The target is a bacterial SRPBCC family protein.

Target sequence: MDVSLEYYTKSHCISVKKKINGSREDVWELISKPSNLELFHPFCKSNKTIKWPGVGSIDELIYLNNFKLVREFFKWKKNEGYQLLIGRKGGRKSLVVWEIIKESKDIFLSITVYPHIFRDKPKIISFLPYLFIVKPNMKRYLENVINGLNWHLMHSKPVPKNLFGKHKWFSNLN

Starting nanobody, numbered sequentially along the chain: DVQLQESGGGLVQAGGSLRLSCAASGSTFGIVAMGWWRQAPGKEREFVARIIFGGIIDLADSVKGRFTISIDSAENTLALQMNRLKPEDTAVYYCFALKGRKYWGQGTQVTVSS

Here is the predicted structure of the unmutated complex.
């Protein structure tokens, strides 16, 4: 088995899935809008498009602490979701899957991140910080992104910044 | 929540060709990689080929130049075109998919006679 693929195991990705108070179409319309992260992402300062929409879309996300990431969309399917690479310009990328899931009568949004630890060799020394620091903090971040989406669908307003609490990686300016 | 079904295996003479297919069903949208592994009798399962995010293709050295991996435009069917087959290619070929965790097909037998 290729060592790089071992990081795609369930223990090496971060995934959240939460029930959405809205239709599949409501979720899709929201997440496919240009600059949509400004509407529902509680840690987003700004979200500017470079190319939009569809496969080949590119946008920029600036967090409340001024970290800037670029999203590059390579899979895009109406009412189902999209896949993208996210990272700093010229830097390593993480793979992100956004998927709208219908289970019985309920609609869920799933966000899965495969971190850019795809480097040529696994870093054994980084395993413990990953397991105890990176993974829990990223999971909390993703949960609050979906909580913001639910909030926006219910209130029809941009989500207040830090509504679900500050996040040490994205909210602080130090 | 992902099911994989291989097809296209069989008996072929050395130097011949076969095309394997793998149909993915269930919740397939979030699949981020697909590929093939094989297991010869008495040997451990070994990597053959894969397609990963962004269209990156990776092939084992033993099959480079002979095998081609592809996925159709619907992204539901993976194919492995196997050319210039050798008796050493005889194995059970397993389809593989990654969506958060690993999923495997049941395998399809490829037998290359000399």

All structures and effects described here come from a structural model and are unverified predictions.

Step 1 is Arg50Pro, in CDR2. For this binder, the mutation is predicted to be roughly binding-neutral. Arg50 forms a salt bridge with target Asp2 and rests against target Leu5. Proline gives up the charge pair but keeps the Leu5 contact, which binder Phe47 now shares. Either the salt bridge is worth little or the added packing offsets its loss. The starting design remains the parent sequence.

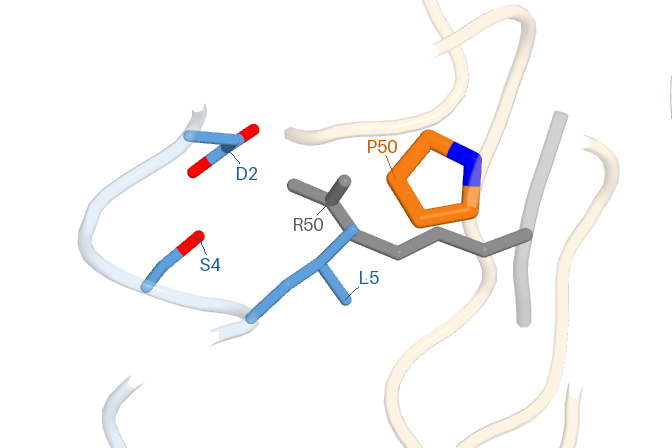
Arg50Pro near target Asp2, Ser4 and Leu5, with the old side chain in gray, the new one in orange and target residues in blue. Here and below, any dashes link polar atoms that lie close in one sampled model; only those that persist from model to model count as bonds in the text.

Step 2 puts Gly100Ile into CDR3, and affinity for the target will probably increase. Gly100 makes a backbone-to-backbone hydrogen bond with target Lys10 and another backbone bond to target Tyr114. Isoleucine keeps the Tyr114 bond, loses the Lys10 bond and packs against target Cys13, while binder Leu98 comes away from target Tyr8. Covering the nonpolar cysteine with a hydrophobic side chain appears to outweigh both losses. Gly100Ile joins the parent sequence.

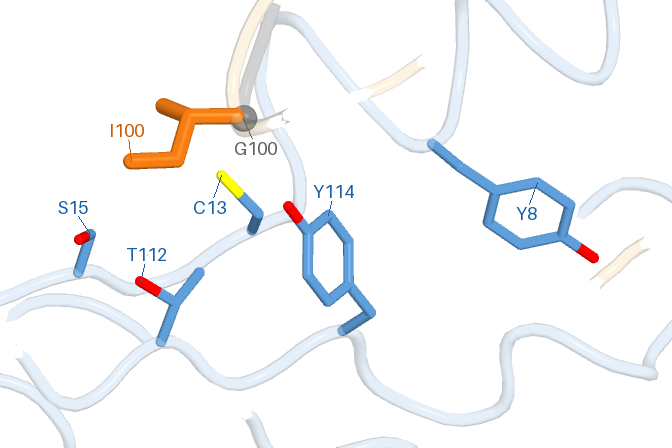
Gly100Ile with target Tyr8, Cys13 and Tyr114.

Step 3 combines Ile31Gln in CDR1 with Leu98Met in CDR3. Against the parent sequence, this variant loses heavily on predicted affinity. The binder shifts on the target, and Met98 lies against target Ser11, where leucine lay against Thr9 and Tyr114. Gln31 retains the backbone hydrogen bond to target Gln83, and binder Lys99 gains one to Tyr114. These contacts do not account for so large a drop, and neither mutation can be singled out. Both are discarded.

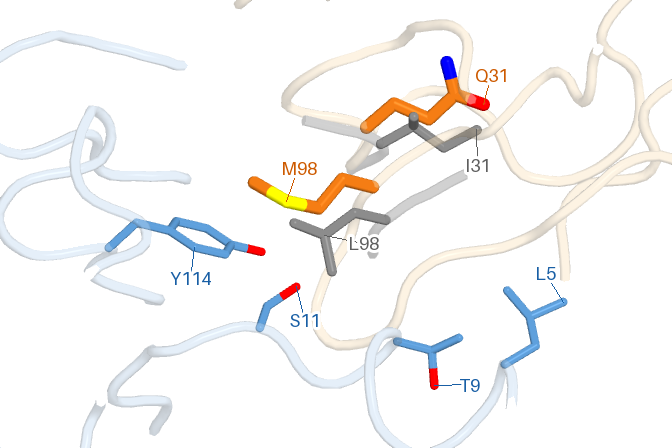
Leu98Met and Ile31Gln, with target Thr9, Ser11 and Tyr114.

Step 4 pairs Gly30Leu in CDR1 with Ile100Met in CDR3. On this prediction, the pair would make binding much weaker, and the model cannot place the binder reliably. In the parent sequence, Gly30 only grazes target Gln83, Val97 and Glu99, while Ile100 holds the Cys13 and Tyr114 contacts. Leucine may crowd a spot that suits glycine, or flexible methionine may fit Cys13 less well, but this step cannot separate the two. Neither is kept.

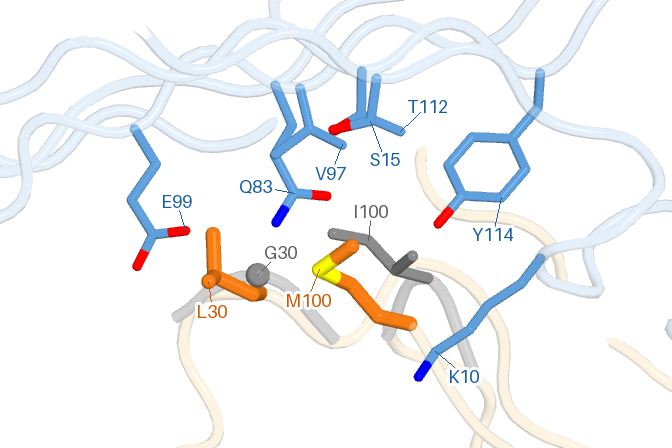
Ile100Met and Gly30Leu, with target Gln83, Val97, Glu99 and Tyr114.

Step 5 makes two neighboring CDR2 mutations, Phe53Ser and Gly54Ile. For this binder, they are predicted to help binding. Before, Phe53 packs against target Phe74, and Gly54 sits just within reach of Phe74, Leu85 and Phe118. After, Ile54 covers Phe74 and Leu85, and Ser53 hydrogen-bonds to target Gln83. The binder repositions, with its Ser27 gaining a hydrogen bond to target Glu99 and its Ile52 and Ile56 leaving Phe118. The loop plausibly benefits from keeping a nonpolar group on Phe74 while offering a hydroxyl to the glutamine, though the credit belongs to the pair. Both mutations enter the parent sequence.

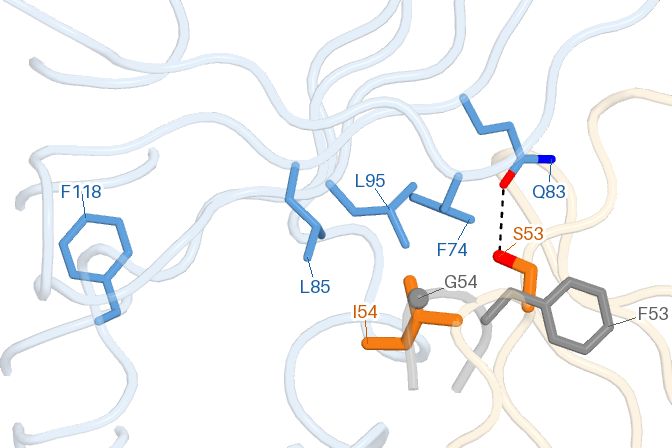
Gly54Ile and Phe53Ser with target Phe74, Gln83, Leu85 and Phe118.

Step 6 is Leu98Ile, with which affinity for the target will probably stay put. In the current parent sequence, Leu98 only brushes target Thr9 and Tyr114, and isoleucine brushes Tyr114 alone. Moving the branch of a side chain so lightly engaged seems to matter little. Leu98 stays.

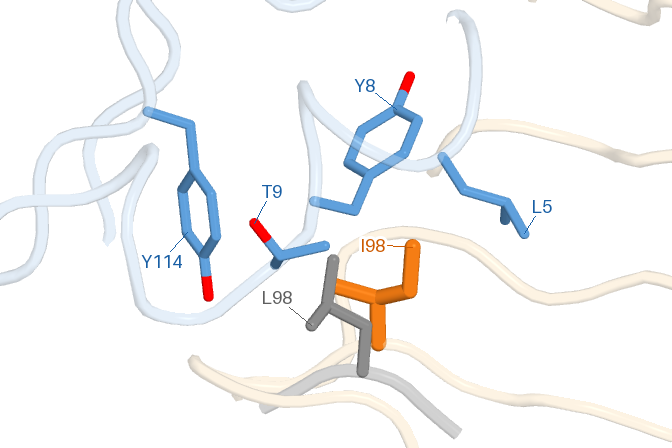
Leu98Ile with target Tyr8, Thr9 and Tyr114.

Step 7 is Ile31Asp. Against the parent sequence, the variant loses on predicted affinity by a wide margin and has no dependable docked position. Ile31 bonds to target Gln83 through its backbone, which aspartate could in principle do too, so that contact does not explain the result. The hydrophobic side chain may help hold CDR1 in shape, which would also fit step 3, where polar glutamine is one of the two mutations. Ile31 is retained.

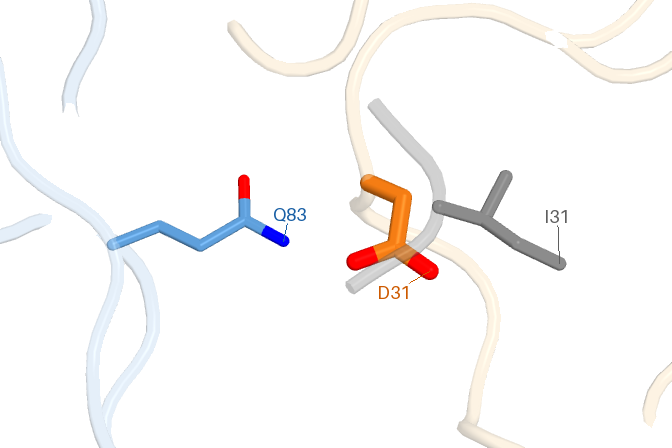
Ile31Asp, laid onto the earlier design's pose, beside target Gln83.

Step 8 is Phe29His, in CDR1. On this prediction, it would make binding far weaker, and no trustworthy complex emerges. Phe29 nestles among target Lys75, Lys77, Glu80, Gly81, Tyr82 and Glu99, and its backbone hydrogen-bonds to Lys75 and Gln83. Although several of these residues are charged, their carbon stems and the adjoining backbone can form a cradle for a nonpolar ring. Histidine, smaller and more polar, probably fills it poorly and costs more to take out of water. The parent sequence is unchanged.

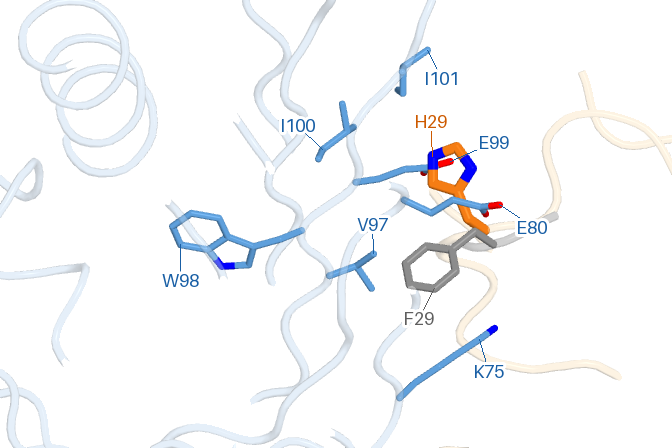
Phe29His, laid onto the earlier design's pose, with target Lys75, Glu80 and Glu99.

Step 9 is Val32Gln, also in CDR1. For this binder, the mutation is expected to hinder binding severely, and the model finds no convincing way to dock it. Val32 packs against target Leu95 and Tyr114, a largely nonpolar surface on the target's strands. Glutamine is longer and ends in an amide that needs hydrogen-bond partners, so both size and polarity could count against it. Val32 stays.

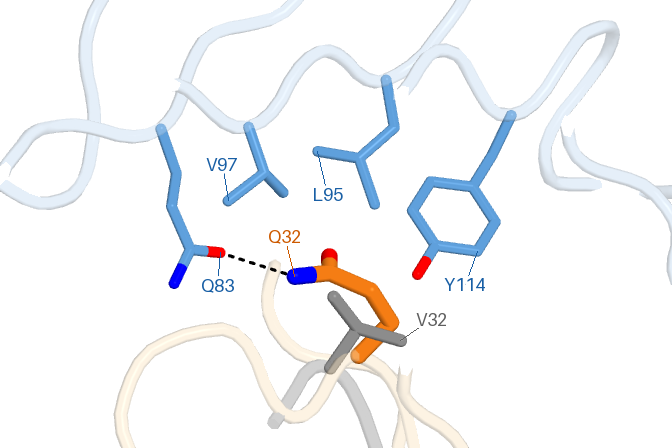
Val32Gln with target Gln83, Leu95, Val97 and Tyr114.

Step 10 is Phe29Trp, and affinity for the target will probably decrease. Tryptophan still packs against target Lys75, Lys77, Gly81, Tyr82 and Glu99, but it loses Glu80 and both of the backbone hydrogen bonds that Phe29 makes. The bonds from binder Ser27 to target Glu99 and from binder Ile31 to target Gln83 also disappear. The larger ring seems to occupy the site at the cost of easing CDR1 away from its polar partners. The mutation is dropped.

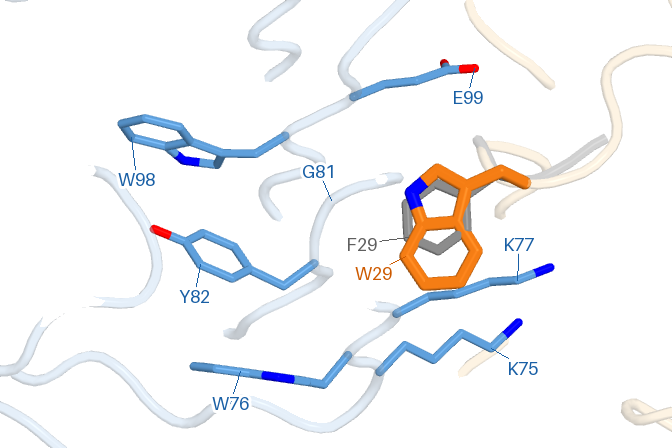
Phe29Trp with target Lys75, Lys77, Gly81, Tyr82 and Glu99.

Step 11 is Val32Asn. Against the parent sequence, this variant falls far behind on predicted affinity, with its placement on the target unresolved. Asparagine is closer to valine in size than glutamine is, yet it is no better tolerated in place of the packing on target Leu95 and Tyr114. That points to the polar amide, more than length, as the likely problem with both. The parent sequence keeps valine.

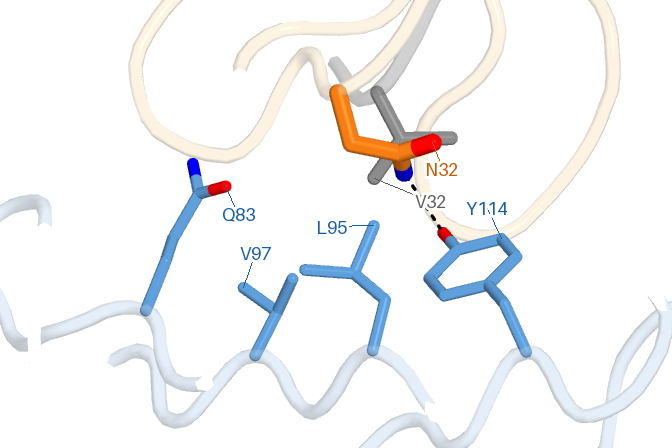
Val32Asn with target Gln83, Leu95, Val97 and Tyr114.

Step 12 is Gly30Arg. On this prediction, it would make binding much weaker, leaving no reliable model of the complex. Gly30 lies at the edge of contact with target Gln83, Val97 and Glu99, and the chance to pair arginine with that glutamate brings no evident benefit. There may be no room for a large side chain, or the loop may need a backbone conformation that favors glycine. Either reading fits Gly30Leu in step 4, although Ile100Met remains untested on its own. Gly30 is retained.

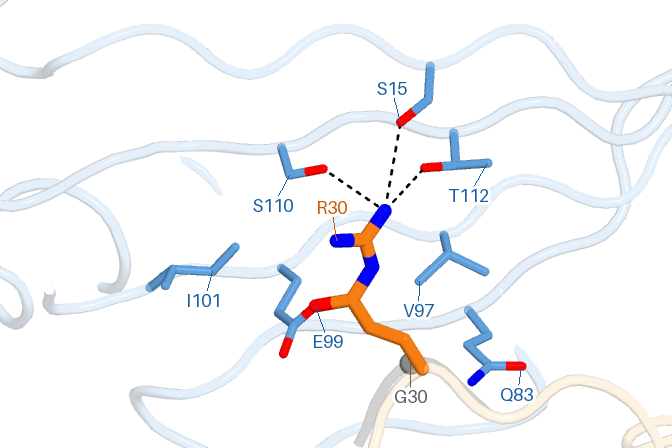
Gly30Arg with target Gln83, Val97, Glu99 and Thr112.

Step 13 is Phe29Gln. For this binder, the mutation is predicted to hinder binding greatly, and the docking is again uncertain. Glutamine could hydrogen-bond with the target's nearby lysines and glutamates, but it lacks the flat nonpolar face that Phe29 presents to Gly81, Tyr82 and their neighbors. Taken with histidine, this suggests that the site rewards hydrophobic filling despite its charged rim. Phe29 stays.

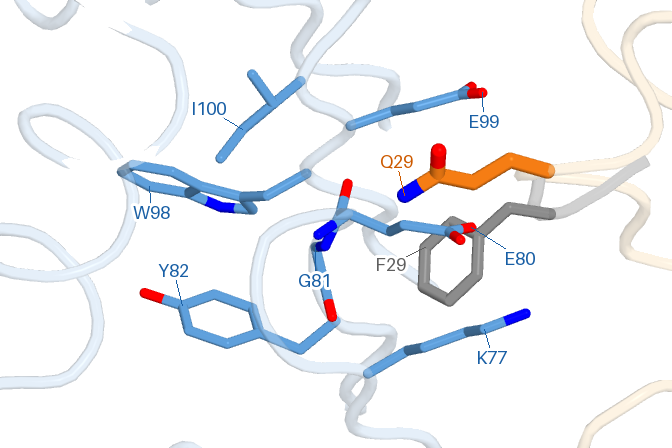
Phe29Gln, laid onto the earlier design's pose, with target Lys77, Glu80, Gly81, Tyr82 and Glu99.

Step 14 is Leu98Val, and affinity for the target will probably remain about the same. The shorter side chain trades glancing contact with target Thr9 and Tyr114 for equally faint contact with Ser11 and Tyr114. As with isoleucine, there appears to be little packing to lose. The parent sequence keeps leucine.

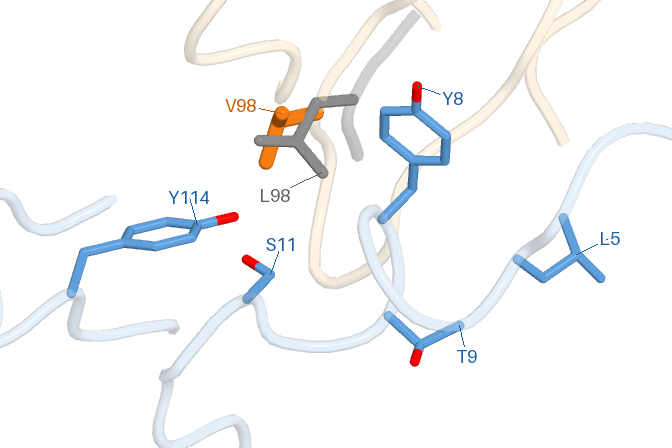
Leu98Val with target Thr9, Ser11 and Tyr114.

Step 15 is Ile54Phe. Against the parent sequence, the variant roughly ties on predicted affinity. Phenylalanine covers the same target residues as isoleucine, Phe74 and Leu85. This patch seems to accept either an aliphatic or an aromatic partner, with no extra reward for the ring. Ile54 is kept.

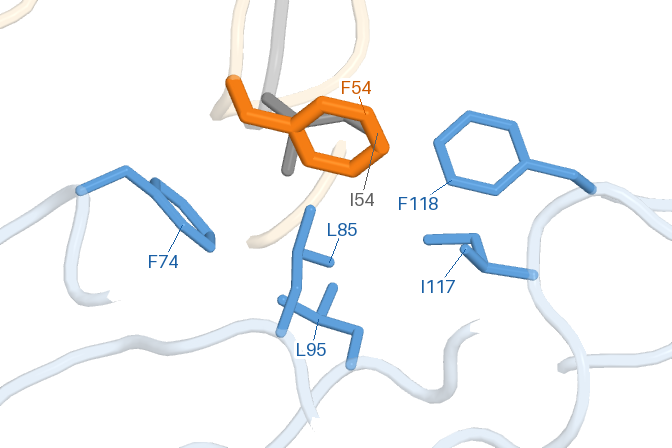
Ile54Phe with target Phe74, Leu85 and Phe118.

Step 16 is Leu98Glu. On this prediction, it would leave binding little different. Where leucine skims target Thr9 and Tyr114, glutamate packs against Ser11 and hydrogen-bonds to it. In CDR2, binder Arg50 gains a hydrogen bond to the backbone of target Ile117, and Ile52 and Ile56 reach target Phe118. In exchange, binder Ser27 and Lys99 lose their hydrogen bond and salt bridge to target Glu99, and Phe29 loses target Glu80. The gains and losses appear to cancel, and the mutation is not carried forward.

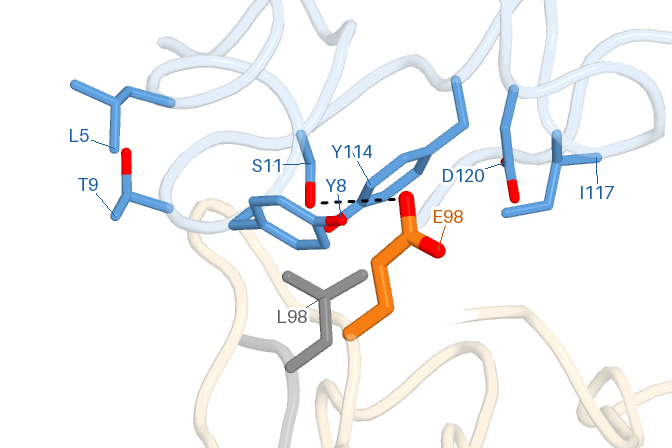
Leu98Glu with target Thr9, Ser11, Tyr114 and Ile117.

Step 17 is Phe29Tyr. For this binder, it is predicted to hinder binding. Tyrosine adds a hydrogen bond to the backbone of target Gly81 and keeps the backbone bond to Gln83, along with packing on Lys77, Gly81 and Glu99. However, it loses Lys75, Glu80 and Tyr82, and the binder shifts. Binder Ile56 reaches target Phe118, but Ser27 and Ile31 lose their hydrogen bonds to the target, as they do with tryptophan. Even one added hydroxyl seems enough to unseat the ring and disturb the loop. Phe29 stays.

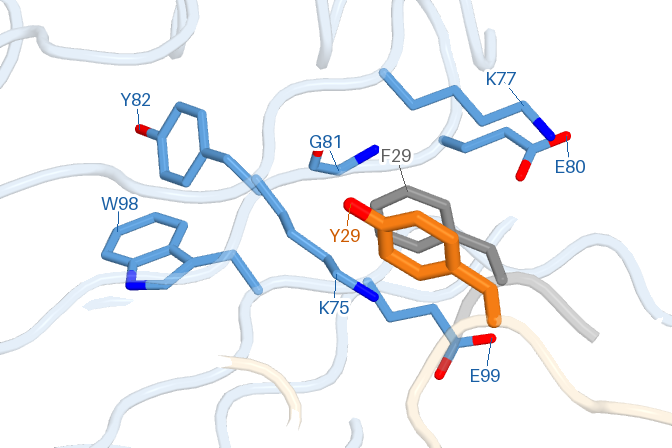
Phe29Tyr with target Lys75, Lys77, Gly81, Tyr82 and Glu99.

Step 18 is Ile52Met, in CDR2, and affinity for the target will probably increase. Ile52 rests on target Leu5, whereas methionine packs against target Ile117 and Phe118. Its longer, unbranched side chain can plausibly bend to fit this hydrophobic loop, and its sulfur is well suited to lying beside an aromatic ring. Ile52Met joins the parent sequence.

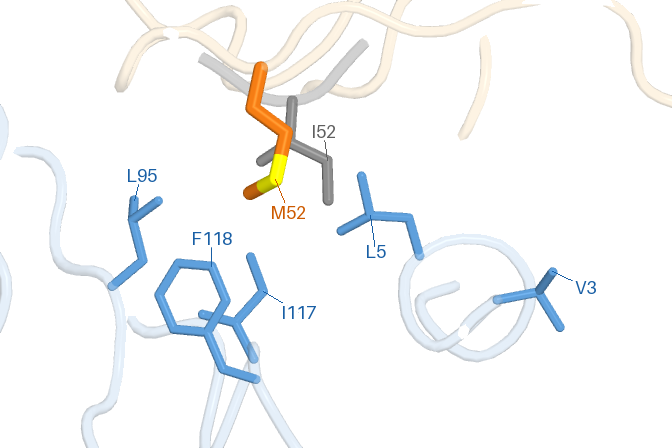
Ile52Met with target Leu5, Ile117 and Phe118.

The best design overall carries Ile52Met, Phe53Ser, Gly54Ile and Gly100Ile. It is predicted to bind far better than the starting nanobody, and its interface is modelled with confidence.

Final sequence: DVQLQESGGGLVQAGGSLRLSCAASGSTFGIVAMGWWRQAPGKEREFVARIMSIGIIDLADSVKGRFTISIDSAENTLALQMNRLKPEDTAVYYCFALKIRKYWGQGTQVTVSS

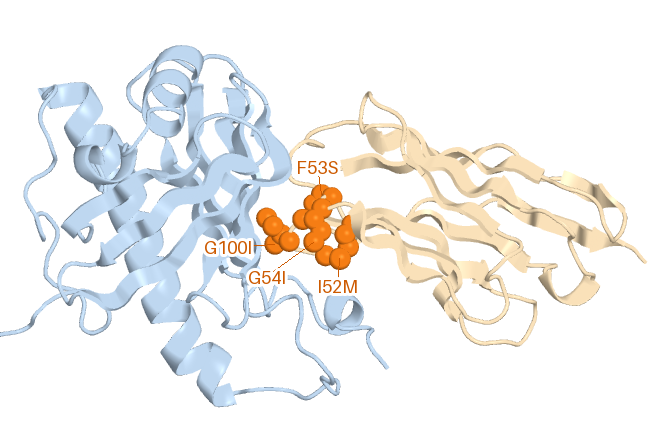
The whole final complex, with the target in pale blue, the binder in pale orange and the side chains that differ from the start as orange spheres.

The predictions favor a binder anchored on the target's strands by a closely fitted CDR1. They favor phenylalanine at binder position 29, in the cradle running from target Lys75 to Tyr82 and including Glu99, with glycine at 30, isoleucine at 31 and a small hydrophobic residue, valine, at 32 against target Leu95 and Tyr114. This arrangement keeps the backbones of binder residues 29 and 31 bonded to target Gln83, while binder Ser27 and Lys99 engage target Glu99.

The predicted gains come from adding nonpolar contact around that anchor. In the final model, binder Met52 lies on target Ile117 and Phe118, Ile54 on Phe74 and Phe118, and Ile56 on Phe118, with Ser53 supplying another hydrogen bond to Gln83. In CDR3, Ile100 covers target Cys13 and keeps its backbone bond to Tyr114. There is latitude at binder position 50, which tolerates proline, at 54, which tolerates phenylalanine, and at 98, where isoleucine, valine and glutamate each make little difference. The predictions argue against polar or enlarged replacements for Phe29, bulk at 30, aspartate at 31 and amides at 32, even where a nearby target residue seems to offer a hydrogen bond or an opposite charge.